The target is ejaculatory bulb-specific protein 3-like, from the bee family Apidae: MRYSCIALITLSLLAWVYGEELYSDKYDYIDADDILSNDRLREQYYKCFMDTGPCVTPDSKFMREHILEAIATKCKKCTEKQKTSLNKVADYYAANDPEKWEALIQKVVMDFKDMAGSSDA

The starting binder is an antibody Fv: VH: QVQLVQSGAEVKKPGSSVKVSCKASGYSNSGYRMHWVRQAPGQGLEWIGYIRPYDGKAEYNQNFKDKATITADESTNTAYMELSSLRSEDTAFYFCARAPSYSYYWGQGTTVTVSS VL: DIQLTQSPSSLSASVGDRVTMSCKSSQSYDRFYFLFDSLAWYQQKPGKAPKLLIYWASKLASGVPSRFSGSGSGTDFTLTISSLQPEDIATYYCHQHDGYWTFGGGTKLEIK

Predicted starting complex, target first:
Amino acid sequence: MRYSCIALITLSLLAWVYGEELYSDKYDYIDADDILSNDRLREQYYKCFMDTGPCVTPDSKFMREHILEAIATKCKKCTEKQKTSLNKVADYYAANDPEKWEALIQKVVMDFKDMAGSSDA
Amino acid sequence: QVQLVQSGAEVKKPGSSVKVSCKASGYSNSGYRMHWVRQAPGQGLEWIGYIRPYDGKAEYNQNFKDKATITADESTNTAYMELSSLRSEDTAFYFCARAPSYSYYWGQGTTVTVSS
Amino acid sequence: DIQLTQSPSSLSASVGDRVTMSCKSSQSYDRFYFLFDSLAWYQQKPGKAPKLLIYWASKLASGVPSRFSGSGSGTDFTLTISSLQPEDIATYYCHQHDGYWTFGGGTKLEIK
């Protein structure tokens, strides 16, 4: 990731967060446990975030669209339900499938590198 | 609502084996690991190992690799733990438990007593 | 391997006291850099399965009285009971996972 691209993205996000606008709560009615407890549905969402399958539901598309910004800002624009849902997902994988968890983390790191075009922080 | 129901108490002689069952209801997700935990009388909690029923993947605490065998039957949503070559120090409560950490579910415990 | 060290091993206090106990991890664990630690606290009474009190280091489990709180991050964690009640007599365990499970040795709490 190139530092200039990361710095510009992070500065923009900090300015926006100080305006206190949260992500839309449109999909906050969805319980992450309902997705995580269904083997086929959970795998579809995983492939969506790994870019190895399509994001077929509107909430998965919404989350995929915002996930890098959410990570970069330490979820400062997330609703409380969105923070809880992200924690449930992380806890599920780390507790039950740490190999997939490691792959997802590495994929997110590569996405940051691609977006910035160069270096790690 | 998730429930974990374990098989009843066992009394065994040294050198024999025992198989404890743990039946889950409320969740049909075979990707959740089922963990087994031992607690000797008056002692702390000691992790034995887990199984993921979906693919039968099991891992063990090194202290239990030659003692415990964990299996599962996905069709009955039941996990099993077999203890071999029982000794008096295997006398303990044995619990099954299921992740994740924000809503761990525990079985009621199964007493295994090893006596001559 | 993660090792969890709890202190003290036993503790005696009066009803109404503020009680604290410690759990130290041999290594830091963080699922996402920014979200949580995997540290949980359990209460166990004799003859019963452990009961979840605190998860993600500081989140109160459903149905647990608000006098219980967890704090800390990285390697140092604390369970606090703000005003000890008679029903809080139990042994308390910390727990952490990275795919495998690790329990602390426990802190036995008694009331004077």

The site is mostly helical. The heavy chain meets the target around D33 to D39, and both chains reach the stretch from L86 to W101. Binder residues carry H: or L: for heavy or light, target residues have no prefix, and numbering is sequential along each chain. All structures and binding effects here are computed estimates that experiments would have to confirm.

Would L:F36H/L:H97F make a stronger or a weaker candidate? L:F36 rests against N87, A90 and D91, while L:H97 hydrogen-bonds to D91 and lies against A94 and A95. Weaker, the prediction says, and the variant cannot be placed reliably on the target. Phenylalanine cannot keep the bond to D91, which may be part of the cost.

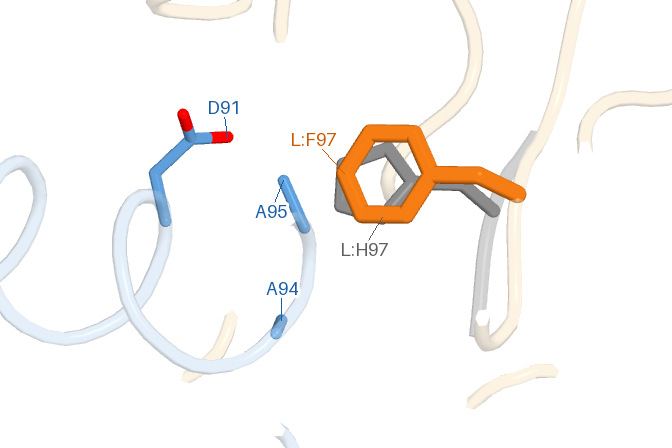
L:H97F beside D91, A94 and A95, with the old side chain gray, the new one orange and target residues blue. These views use one predicted model apiece and draw its polar contacts as dashes; some don't hold up in repeat predictions, and the text doesn't count them.

H:G31 grazes D39, R42, Y92 and N96, and H:R33 hydrogen-bonds to N96 and touches P98. Will the target be bound less tightly after H:G31T/H:R33N? Yes, far less tightly by prediction, with no dependable pose. A branched threonine may crowd the space glycine leaves open, though the two swaps cannot be separated.

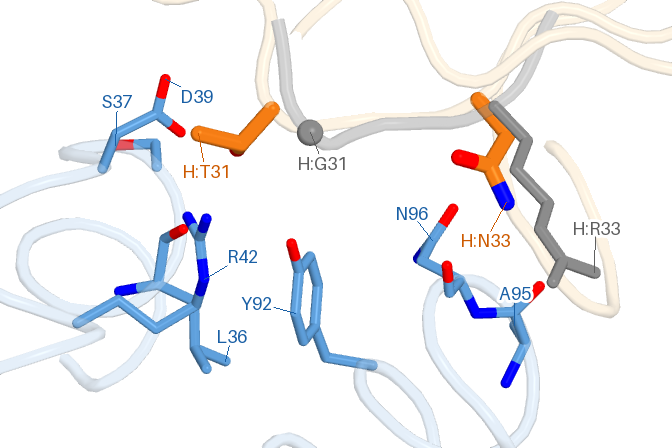
H:G31T and H:R33N laid onto the earlier pose, near D39, Y92 and N96.

Does H:S30Y/L:L35H improve or worsen binding? H:S30 hydrogen-bonds to D39, and L:L35 sits against L86 and N87. It worsens predicted binding and leaves the pose uncertain. Tyrosine may be too long to copy serine's bond, and histidine is a more polar neighbor for L86.

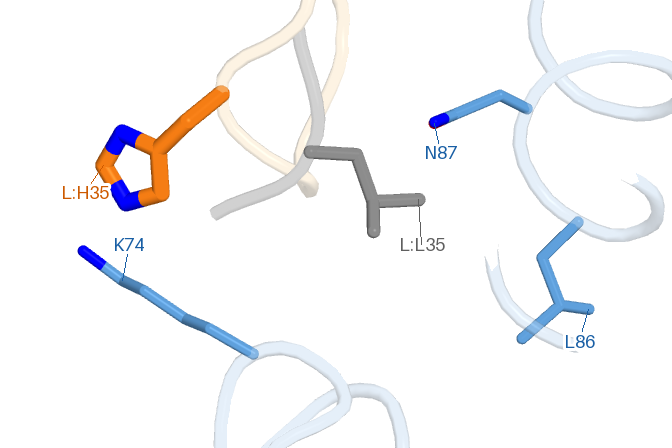
L:L35H beside K74, L86 and N87.

H:S101 hydrogen-bonds to D91, and L:W56 covers N87, K88 and D91. What would you expect from H:S101L/L:W56Y? Expect much weaker binding. No clear pose emerges, but leucine has no hydroxyl to offer D91 and tyrosine covers less surface than tryptophan, so both could hurt.

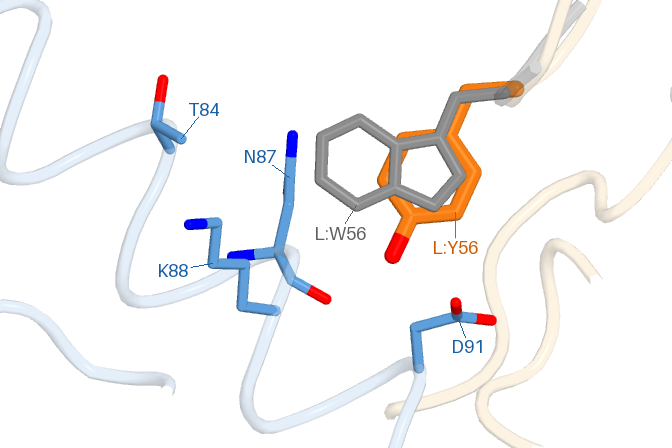
L:W56Y laid onto the earlier pose, near N87, K88 and D91.

Is H:S30H/H:S101Y a stronger or a weaker candidate? These serines bond to D39 and D91, respectively. Far weaker in the prediction, and its placement is unresolved. Both rings can donate hydrogen bonds, so the trouble is plausibly their size and reach.

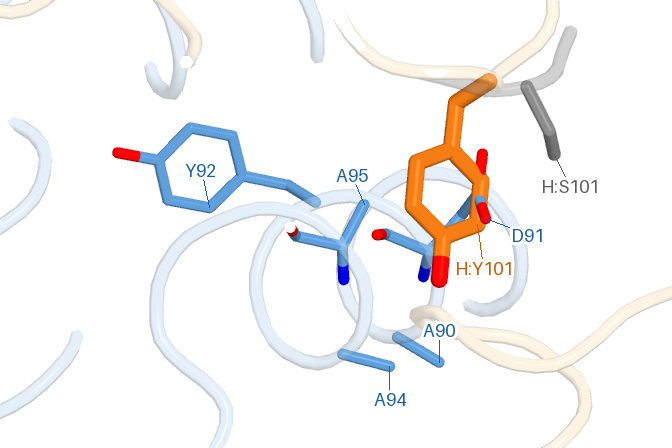
H:S101Y laid onto the earlier pose, near D91, Y92 and A95.

H:R33 lies against N96 and P98, and H:A99 just brushes A95 and N96. Will binding be looser after H:R33S/H:A99S? Yes, it is predicted to be much looser, without a trustworthy pose. Serine may be too short to cover N96, or a hydroxyl may sit poorly in the alanine's place.

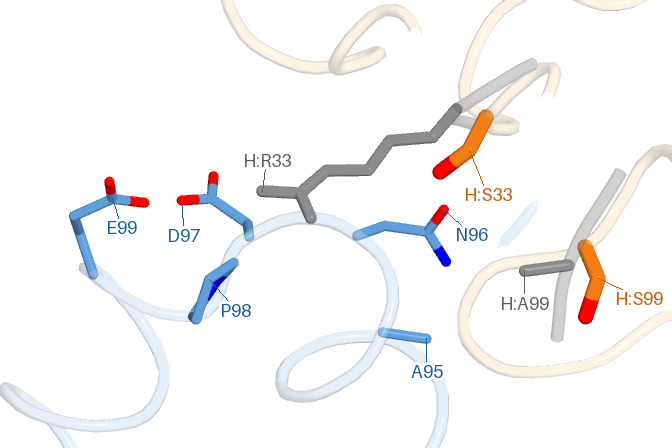
H:R33S and H:A99S laid onto the earlier pose, near A95, N96 and P98.

Can you tell whether H:A99V/L:F34L helps or hurts? H:A99 only skims A95 and N96, and L:F34 only skims I71. It hurts predicted binding badly, and no convincing pose is found. Such faint contacts don't explain a loss this large, though these residues may help shape their loops.

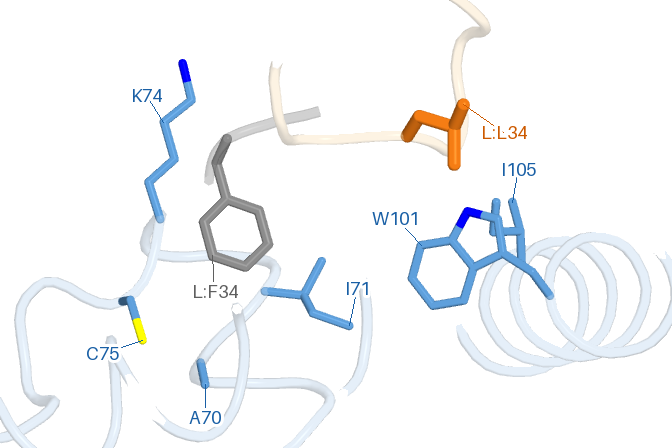
L:F34L laid onto the earlier pose, near I71, K74 and W101.

H:N29 hydrogen-bonds to the backbone of L36 and leans on S37, while L:F36 meets N87, A90 and D91. What should happen with H:N29F/L:F36H? Expect weaker binding. The pose is uncertain, but losing the asparagine's amide, a good partner for exposed backbone, is one possible cause.

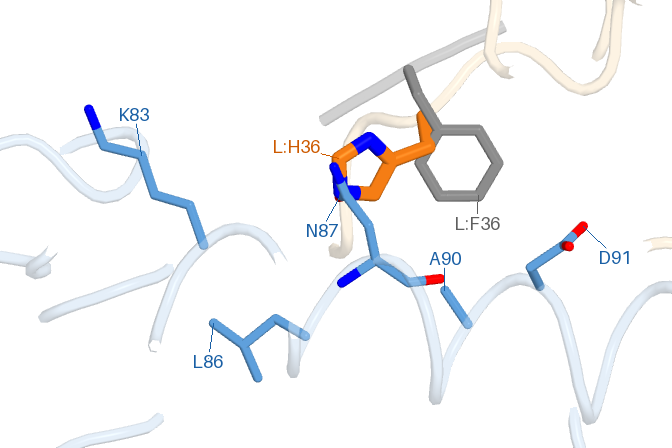
L:F36H laid onto the earlier pose, near N87, A90 and D91.

Would L:Y29A/L:F36L be stronger or weaker? L:Y29 has only a glancing contact with A94, and L:F36 lies across N87, A90 and D91. Much weaker, as computed, with no settled pose. Removing two rings from one light-chain loop may cost it both shape and contact area.

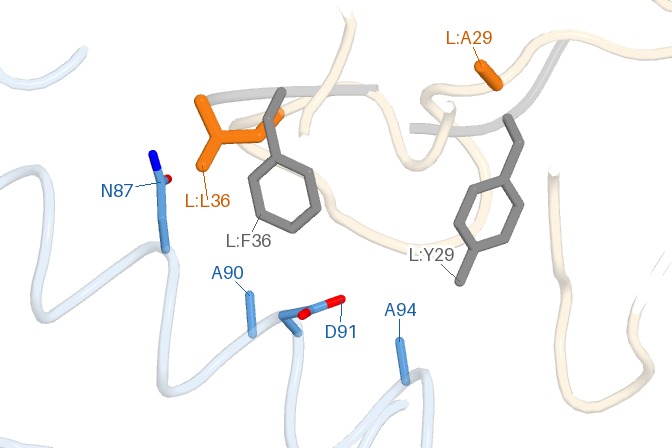
L:Y29A and L:F36L laid onto the earlier pose, near N87, D91 and A94.

H:N29 bonds to the L36 backbone, and H:Y102 bonds to D33 while resting on D33, K88 and D91. Will the target be held less tightly after H:N29D/H:Y102G? Yes, far less tightly in the prediction, and the pose is unreliable. Glycine removes a ring that bridges two parts of the site, while aspartate brings negative charge toward an acidic patch.

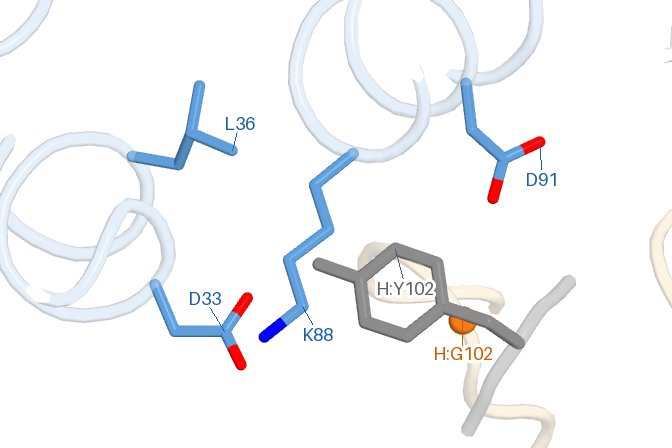
H:Y102G beside D33, K88 and D91.

Does L:Y33L/L:D98Y improve or worsen binding? L:Y33 has no consistent contact with the target, and L:D98 grazes A94. It improves predicted binding, and this variant becomes the current lead. The leucine settles against I71 and W101 and the new tyrosine against A94, while L:F32 leaves W101. Trading an acid for a ring beside nonpolar A94 may help, but either swap could be responsible.

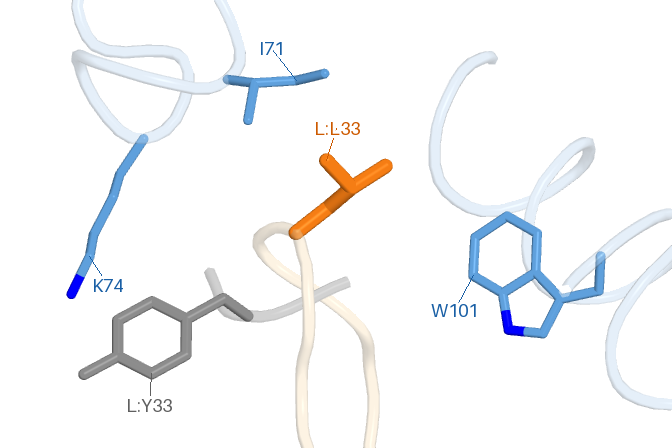
L:Y33L beside I71, K74 and W101.

In the current lead, H:R33 lies against A95 and N96 and hydrogen-bonds to both, while L:F36 touches N87. What would you expect from H:R33N/L:F36H? Expect stronger binding, and both swaps are carried forward. The asparagine hydrogen-bonds to the N96 backbone, and the histidine adds a bond to N87. Elsewhere, H:Y54 bonds to D97, L:G99 bonds backbone to backbone with A94, and L:F34 settles on I71.

Compact polar groups seem to suit these two spots. Yet both swaps appeared earlier in losing pairs, so their value probably depends on the accompanying swap or the altered light chain.

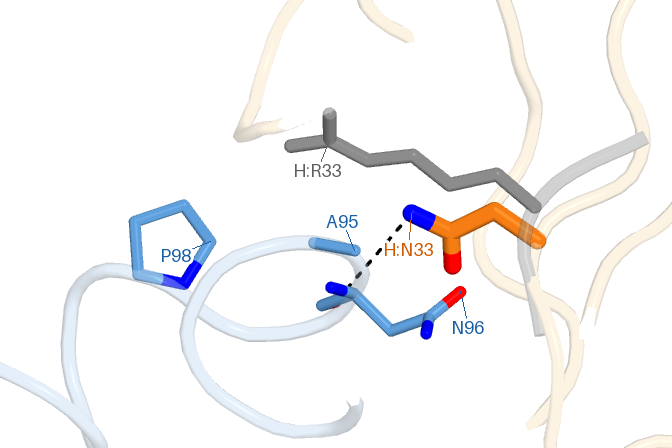
H:R33N beside A95, N96 and P98.

Would L:L33G/L:D37N give a stronger or a weaker candidate? L:L33 rests on I71 and W101, and L:D37 makes no lasting contact. Stronger, by prediction, and it takes over as the current lead. The glycine just brushes K74 and the asparagine still has no regular partner, so direct contacts don't explain the gain.

Instead, L:R31 reaches I105, H:R52 bonds to the N96 backbone, and the backbone of H:S101 bonds to D91. Meanwhile L:H36 loses its bond to N87, and L:Y98 gives up a bond and packing it had gained with D91. Glycine may let the loop settle differently, and dropping a negative charge may suit this acidic site.

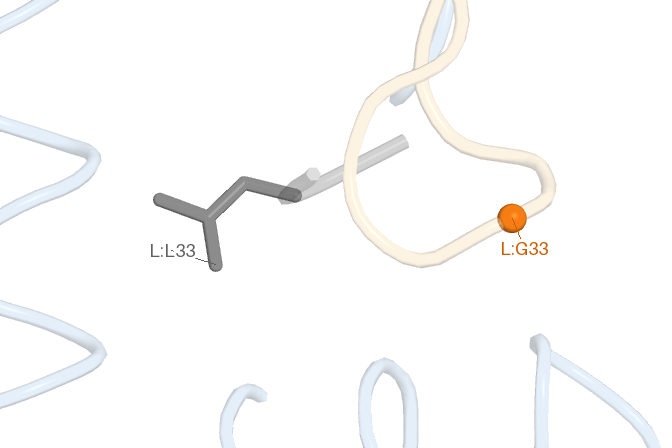
L:L33G with the old binder laid onto the new pose, and no target residue close enough to draw.

L:G33 now sits lightly by K74, and L:H97 bonds to D91 and touches A95. Will binding be less tight after L:G33L/L:H97F? Yes, it is predicted to be less tight. Leucine regains I71, but phenylalanine merely rests against D91. The H:S101 backbone bond to D91 disappears, as do the contacts of L:R31 with I105 and L:L35 with L86. A nonpolar ring probably serves D91 poorly, and the leucine may unsettle its loop.

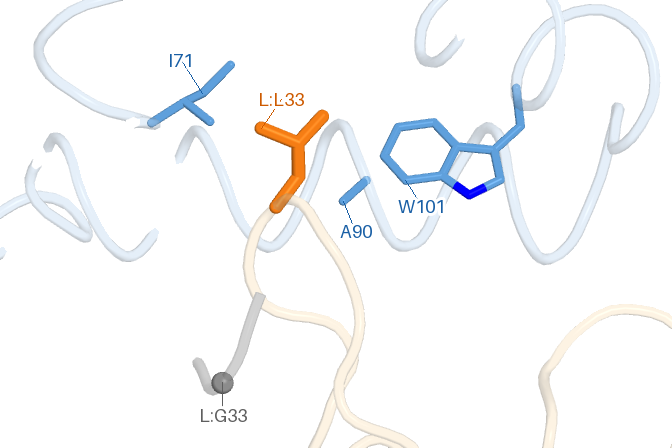
L:G33L with the old binder laid onto the new pose, near I71, A90 and W101.

Can you tell whether H:G31T/L:G33L improves or worsens binding? The backbone of H:G31 hydrogen-bonds to D39 and Y92, while L:G33 grazes K74. It worsens predicted binding sharply. Threonine touches S37 and Y92 and bonds to the S37 backbone, but both glycine bonds are gone. Leucine reaches I71 and V108, yet L:R31 again loses I105. H:Y32 also leaves S37, and H:R52 loses its N96 bond. The added side chains seem to displace more useful contacts than they make.

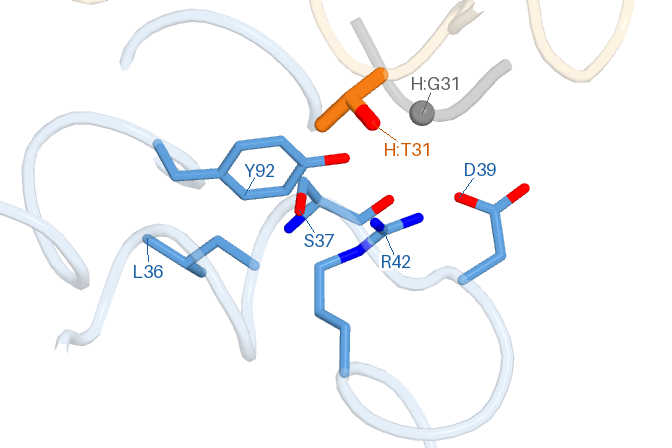
H:G31T beside S37, D39 and Y92.

H:G31 holds D39 and Y92 through its backbone, and L:F34 nestles against I71, K74 and L86. What would you expect from H:G31T/L:F34L? Expect weaker binding. Threonine again gives up the backbone bonds to rest on S37 and Y92, and H:Y32 again loses S37. Leucine touches K74 and C75 but neither I71 nor L86, suggesting that it cannot span this patch as the ring does.

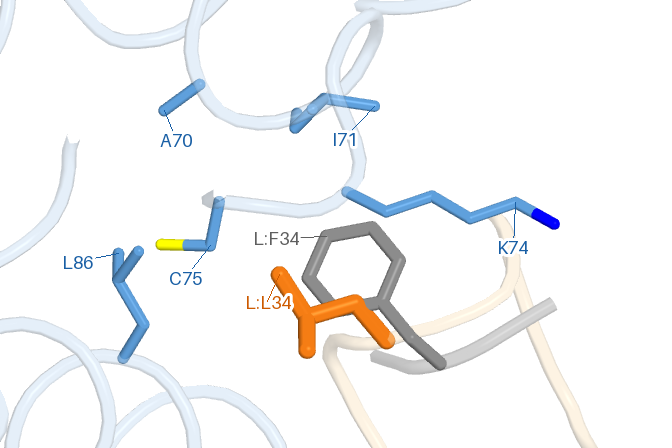
L:F34L beside I71, K74, C75 and L86.

Would H:S101Y/L:F34H be a stronger or a weaker candidate? H:S101 bonds to D91 through both backbone and side chain, and L:F34 lies on I71, K74 and L86. Far weaker, the prediction says. Tyrosine rests against D33 and D91 with neither bond, and histidine moves to A90 and W101. L:L35 picks up K74, but H:R52 loses its N96 bond and L:R31 loses I105. The pair probably disrupts a polar anchor and a hydrophobic one together.

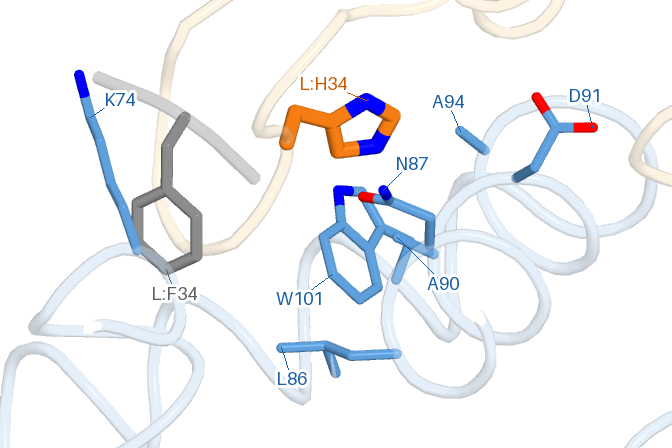
L:F34H near K74, L86, A90 and W101.

The best design overall comes from the L:L33G/L:D37N step and differs from the start by H:R33N/L:Y33G/L:F36H/L:D37N/L:D98Y. Its predicted binding is far better than the start's, with moderate confidence in the modelled interface.

Its sequence is: VH: QVQLVQSGAEVKKPGSSVKVSCKASGYSNSGYNMHWVRQAPGQGLEWIGYIRPYDGKAEYNQNFKDKATITADESTNTAYMELSSLRSEDTAFYFCARAPSYSYYWGQGTTVTVSS VL: DIQLTQSPSSLSASVGDRVTMSCKSSQSYDRFGFLHNSLAWYQQKPGKAPKLLIYWASKLASGVPSRFSGSGSGTDFTLTISSLQPEDIATYYCHQHYGYWTFGGGTKLEIK

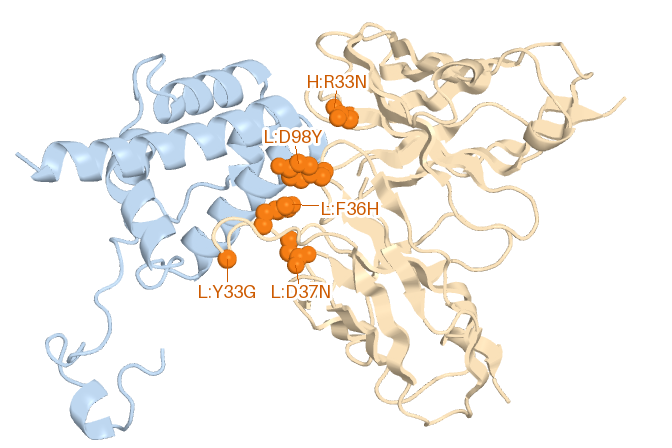
The whole final complex, with the target pale blue, the binder pale orange and side chains that differ from the start as orange spheres.

So what does this target want? Every step changed two residues, so lessons about single positions are inferences. The predictions favor hydrogen-bond donors around D91, supplied by a small H:S101, L:H97 and L:W56, with L:H36 packed alongside. Near D33 to D39, they favor compact polar residues at H:N29 and H:S30, a bare backbone at H:G31, and tyrosines at H:Y32 and H:Y102. H:N33 fits against N96, and the acids D97, E99 and E102 pair with H:R52, H:K57 and L:R31, respectively.

The nonpolar patch of I71, L86, W101, I105 and V108 is best covered by L:F32, L:F34 and L:L35, with L:Y98 against A94 and W101 and bonded to E102. Flexible L:G33 and neutral L:N37 appear to help indirectly. The predictions argue against bulk at H:S30, H:G31 or H:S101, against changing H:A99, against losing the rings of L:F34 or H:Y102, and against a nonpolar replacement for L:H97. Extra negative charge also looks unwise, especially as H:E59 already sits close to E99.